# Editing a nanobody against a Streptomyces response regulator

A glycine, with no side chain to shield its backbone, sat in a loop at this binding site, beside helices bearing leucines and charged residues. The target was a response regulator transcription factor from Streptomyces cyaneofuscatus, possibly a single domain of it, and the binder was a nanobody. Every structure and outcome here was a computed prediction, unsupported by measured affinities.

Target sequence: MTNGSPVEGQGDREIPDLNLLTKREKEVLSLLPGAKADRLLARQLGISERTLRAHITSIKRKLGYRSRIEVTIAADRHQRGSSHPA

Starting nanobody: QVKLQESGGGLVQPGESLTLSCAVSVRLYGFFTMGWYRQAPGKQREMVASIMGFDVLDYLDSVKGRFTVSRDNTKNTVKLQMNSLKPEDTAIYYCNAKRLYGGEVYDYWGQGTQVTVSS

Numbering ran sequentially along each chain, without an antibody scheme. All edits were to the nanobody, and each variant was made from and compared with the incumbent, the best design up to that point.

## 1. Position 58

With asparagine in place of Asp58 in CDR2, predicted affinity rose. Aspartate had formed a salt bridge with target Lys23, whereas asparagine hydrogen-bonded to both Lys23 and target Glu27. A neutral amide probably suited these oppositely charged neighbours better than an acid did. This variant became the incumbent.

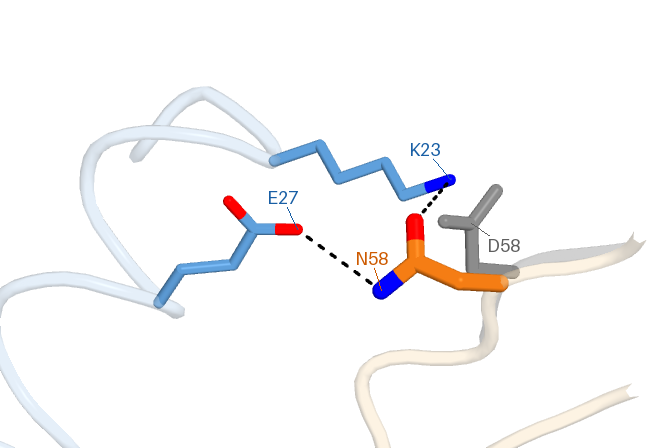
Asparagine in place of Asp58 beside target Lys23 and Glu27, with the old side chain gray, the new one orange and target residues blue. The close-ups each come from a single predicted structure, whose polar contacts are dashed; a bond that most other predictions lack is treated as absent in the text.

## 2. Positions 33, 52 and 54

Tyrosine in place of Thr33, threonine in place of Met52 and serine in place of Phe54 were together predicted to be strongly deleterious. No reliable pose emerged. In the incumbent, CDR1's Thr33 grazed target Leu31, while in CDR2 Met52 lay against target Glu27 and Leu31, and Phe54 nestled among target Ile15, Leu18, Leu29, Ser30, Ala75 and His78. Smaller polar residues plausibly left hydrophobic surface uncovered, but no single edit could be blamed.

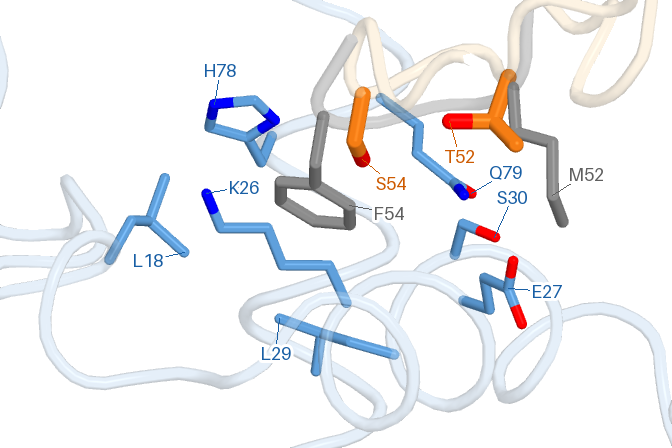
Serine at 54 and threonine at 52, overlaid on the earlier pose near target Leu18, Glu27, Leu29 and His78.

## 3. Position 33

Tyrosine in place of Thr33, alone, was predicted to bind far worse. Threonine's light contact with target Leu31 gave way to a complex that could not be placed with confidence, perhaps because the ring lacked room. This edit could by itself have accounted for the previous result.

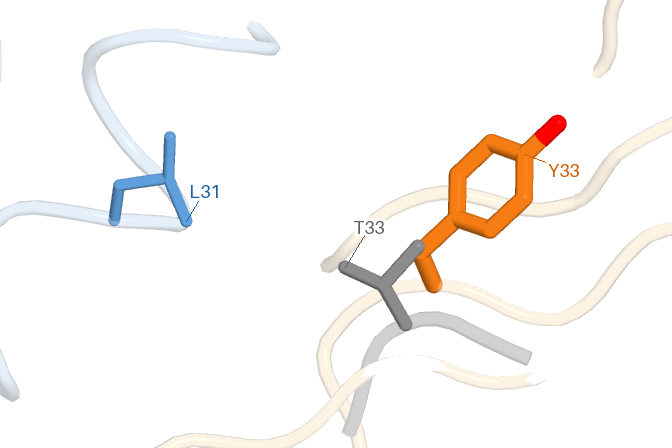
Tyrosine in place of Thr33, with target Leu31.

## 4. Position 99

Predicted affinity fell sharply with proline in place of Arg99 in CDR3. Arginine had sat near the like charge of target Arg80, yet removing it left no credible pose. Proline may have distorted the loop, since it restricts the backbone and lacks an amide hydrogen.

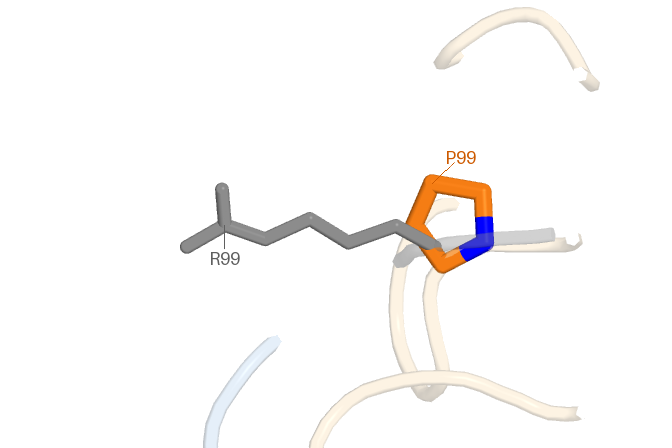
Proline in place of Arg99, overlaid on the earlier pose, with no target residue near enough to draw.

## 5. Positions 31, 33 and 54

With proline in place of Phe31, tyrosine in place of Thr33 and valine in place of Phe54, the modelled interface deteriorated greatly. CDR1's Phe31 had rested on target Gln79 and Phe54 had occupied its hydrophobic pocket, but now the binding position was uncertain. Because Tyr33 was damaging alone, this said little about either ring.

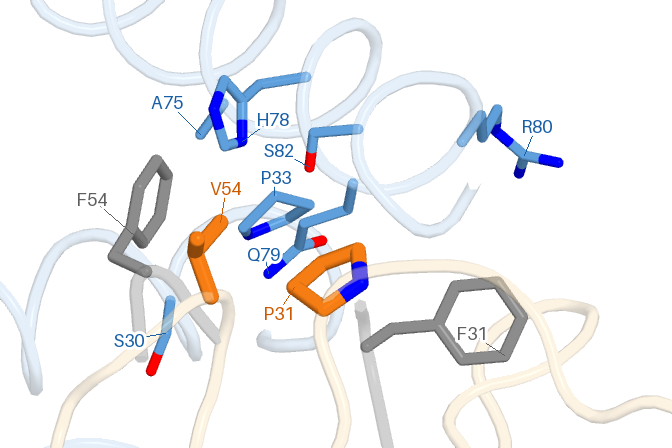
Valine at 54 and proline at 31, overlaid on the earlier pose near target Pro33, Ala75, His78 and Gln79.

## 6. Positions 58, 100 and 101

Proline in place of Asn58, tryptophan in place of Leu100 and leucine in place of Tyr101 gave much lower predicted affinity. The incumbent had Asn58's hydrogen bonds and, in CDR3, Leu100 against target Gly34, Ala35 and Leu40, with Tyr101 skimming Gly34. The variant had no dependable pose. Lost hydrogen bonds or an oversized tryptophan were possible causes.

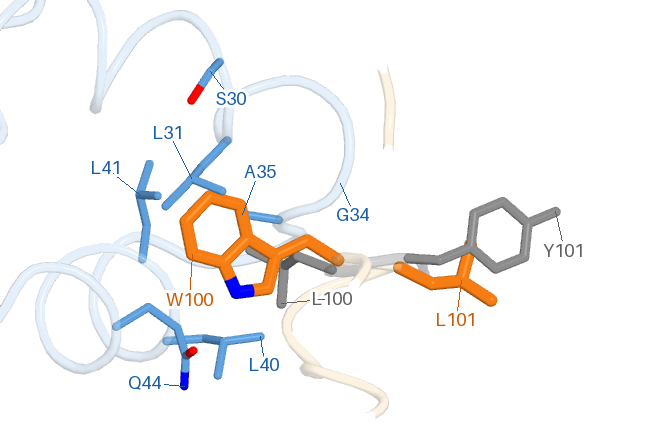
Tryptophan at 100 and leucine at 101, overlaid on the earlier pose near target Gly34, Ala35, Leu40 and Leu41.

## 7. Position 27

Glutamine in place of Arg27 in CDR1 was predicted to be strongly deleterious. Arginine had leaned on target His84, and with glutamine no convincing complex formed. That modest contact did not explain so large an effect.

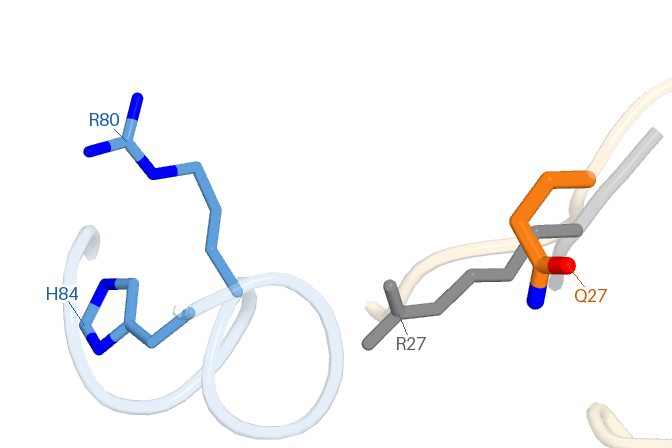
Glutamine in place of Arg27, with target Arg80 and His84.

## 8. Positions 53, 58 and 101

A variant with alanine in place of Gly53, aspartate in place of Asn58 and threonine in place of Tyr101 was predicted to bind much worse. Its pose was unresolved. Previously, CDR2's Gly53 had brushed target Ser30, Tyr101 had brushed target Gly34, and Asn58 had bonded to target Lys23 and Glu27. The starting design had docked with Asp58, so that reversal was unlikely to be the whole cause.

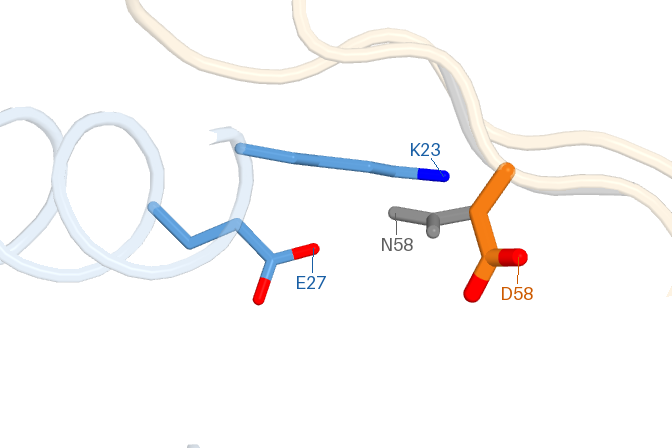
Aspartate in place of Asn58, overlaid on the earlier pose beside target Lys23 and Glu27.

## 9. Position 57

Predicted affinity was lower with tyrosine in place of Leu57 in CDR2. Both residues hydrogen-bonded to target Lys23 through their backbone. The ring added no contact, and the reason for the decline remained unclear.

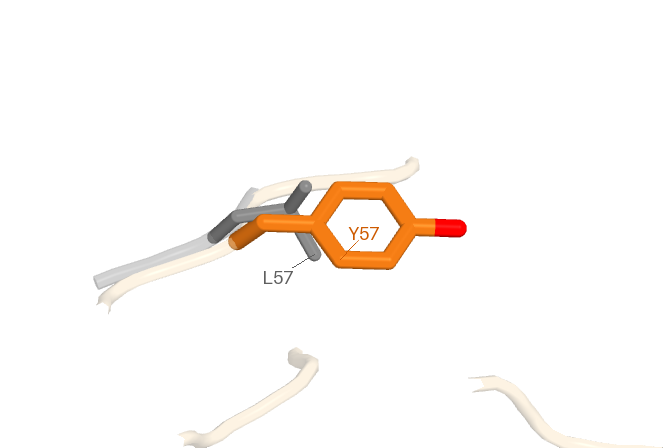
Tyrosine in place of Leu57, with no target residue near enough to draw.

## 10. Position 103

The modelled interface improved with glutamate in place of Gly103 in CDR3. Glycine's backbone hydrogen bond to target Gly34 disappeared, and glutamate only grazed target Lys36 and Leu40. However, the binder's Gly102 gained a backbone bond to Lys36, its Leu100 exchanged Gly34 for target Leu41, and its Phe31 met target Arg80. The benefit therefore seemed to come from a resettled loop. This variant became the incumbent, keeping Asn58.

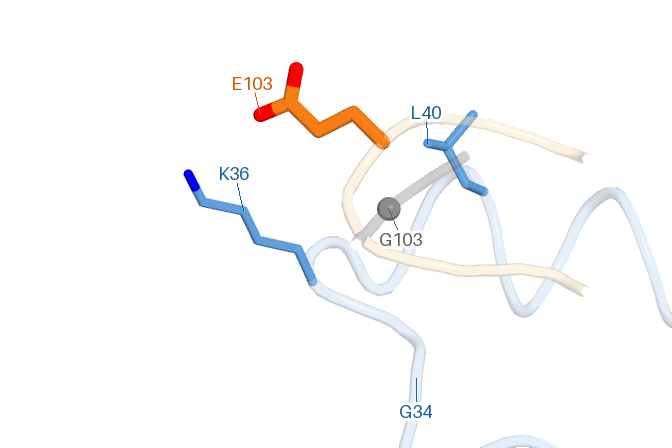
Glutamate in place of Gly103, with target Gly34, Lys36 and Leu40.

## 11. Position 54

Methionine in place of Phe54 made predicted affinity fall steeply. The ring had filled its pocket and also reached target Gln79, while methionine yielded no trustworthy pose. Hydrophobicity was apparently insufficient without phenylalanine's broad, rigid shape.

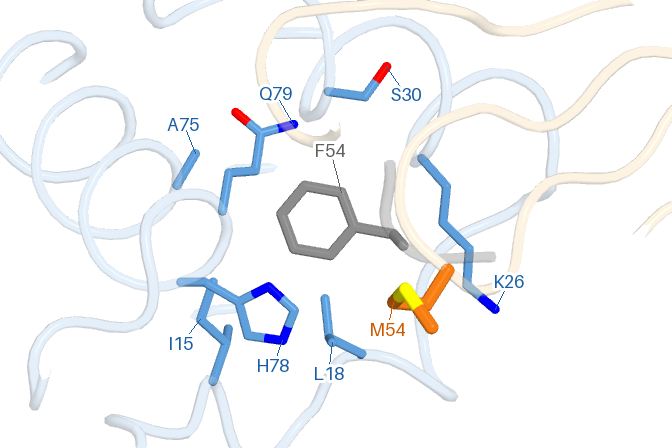
Methionine in place of Phe54, overlaid on the earlier pose among target Ile15, Leu18, Ala75 and His78.

## 12. Position 102

Phenylalanine in place of Gly102 in CDR3 was predicted to be deleterious. Glycine had made backbone hydrogen bonds with target Gly34 and Lys36, and phenylalanine kept only the Gly34 bond. Reaching Lys36 may have required glycine's flexibility.

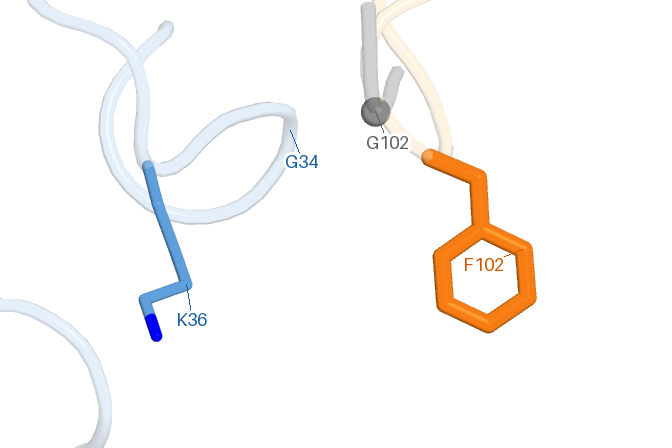
Phenylalanine in place of Gly102, with target Gly34 and Lys36.

## 13. Positions 31, 53 and 54

With tyrosine in place of Phe31, serine in place of Gly53 and leucine in place of Phe54, the design was predicted to bind worse. Position 31 shifted from target Arg80 to Gln79. Ser53 hydrogen-bonded to Gln79, which glycine had only skimmed, and the binder's Gly30 switched its backbone bond from Gln79 to target Ser83. Leu54 kept target Leu29, Ser30 and His78 but lost Ile15, Leu18, Ala75 and Gln79. An underfilled pocket was a plausible cause, though not an isolated one.

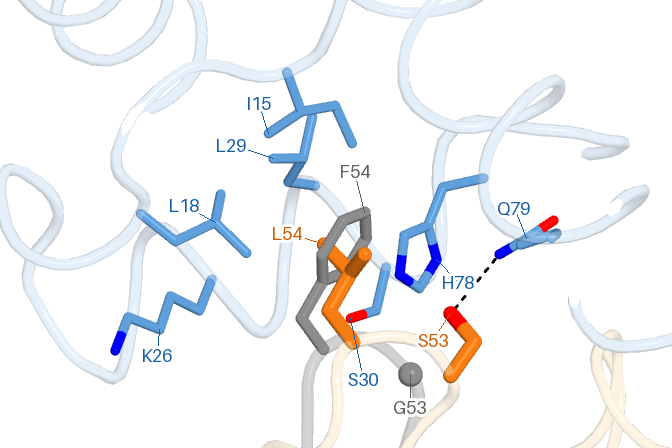
Leucine at 54 and serine at 53, with target Ile15, Leu18, Leu29, Ser30, His78 and Gln79.

## 14. Positions 28, 29 and 53

Glutamate in place of Leu28, phenylalanine in place of Tyr29 and alanine in place of Gly53 were jointly predicted to be beneficial. In CDR1, Leu28 had lacked a steady partner, but Glu28 formed a salt bridge with target Arg80. Tyr29 had rested on that arginine, whereas Phe29 just brushed target Ser83. Ala53 fitted against target Ser30 and Gln79, firming up glycine's faint contacts.

Elsewhere in the binder, Phe31 gained target Pro33 and Asp76, Gly30 traded its bond to Gln79 for one to Ser83, Phe54 lost Gln79, and Arg99 no longer sat near Arg80. Better charge pairing and closer packing could both have contributed. All three edits entered the incumbent.

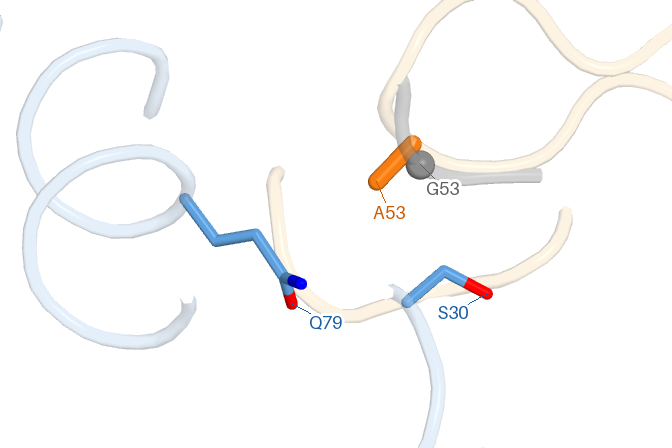
Alanine in place of Gly53, with target Ser30 and Gln79.

## 15. Position 31

Predicted affinity fell with tyrosine in place of Phe31. Either ring lay against target Pro33, Asp76, Gln79 and Arg80, and tyrosine added a hydrogen bond to Asp76. But the binder's Glu28 lost its salt bridge, and framework residues Asn73 and Thr74 lost hydrogen bonds to target Ser82 and His84, respectively. Accommodating the hydroxyl seemingly cost more than it gained.

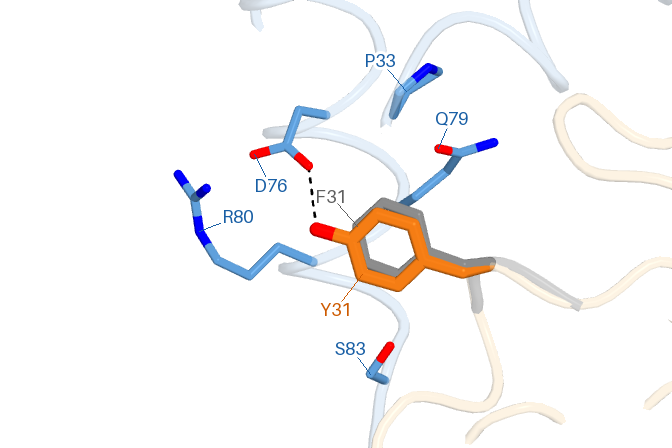
Tyrosine in place of Phe31, with target Pro33, Asp76, Gln79, Arg80 and Ser83.

## 16. Position 54

Asparagine in place of Phe54 gave far lower predicted affinity. The ring's contacts, including target Ile15, Leu18 and Leu29, gave way to an undetermined pose. A small polar amide was presumably a poor match for this largely hydrophobic pocket.

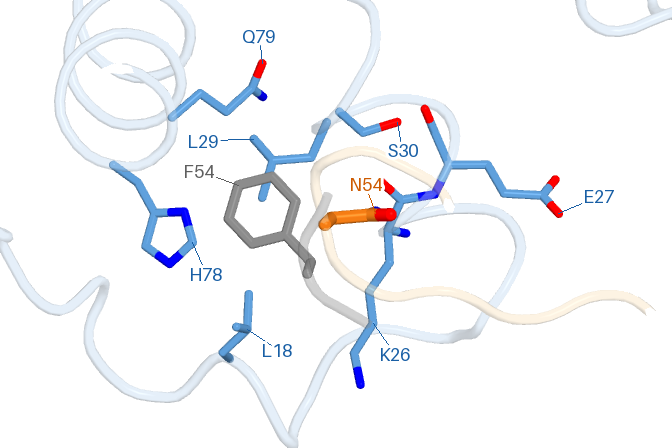
Asparagine in place of Phe54, overlaid on the earlier pose near target Leu18, Leu29, Ser30 and His78.

## The final design and the target's preferences

Variant 14 was the best overall, carrying Glu28, Phe29, Ala53, Asn58 and Glu103. Its interface was confidently modelled, and it was predicted to bind far better than the starting design.

Final nanobody: QVKLQESGGGLVQPGESLTLSCAVSVREFGFFTMGWYRQAPGKQREMVASIMAFDVLNYLDSVKGRFTVSRDNTKNTVKLQMNSLKPEDTAIYYCNAKRLYGEEVYDYWGQGTQVTVSS

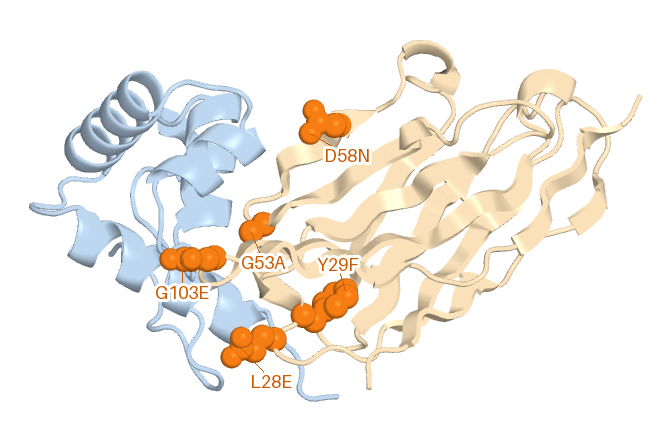
The final complex, with the target pale blue, the binder pale orange and side chains that differ from the start as orange spheres.

The predictions favored phenylalanine at binder position 54, filling the pocket lined by target Ile15, Leu18, Leu29, Ala75 and His78, and another at 31, against target Pro33 and Arg80. They preferred a neutral amide at 58 near target Lys23. An acid at 28 facing target Arg80 and alanine at 53 were favored as a set with Phe29. In CDR3, the preferred arrangement had leucine at 100 against target Leu40 and Leu41, glycine at 102 bonding to the backbone of target Gly34 and Lys36, and glutamate at 103.

The predictions argued against flexible or polar replacements at 54, tyrosine at 31, 33 or 57, phenylalanine at 102, proline at 99 and glutamine at 27. A new hydrogen bond was not enough to favor an edit when established contacts were lost alongside it.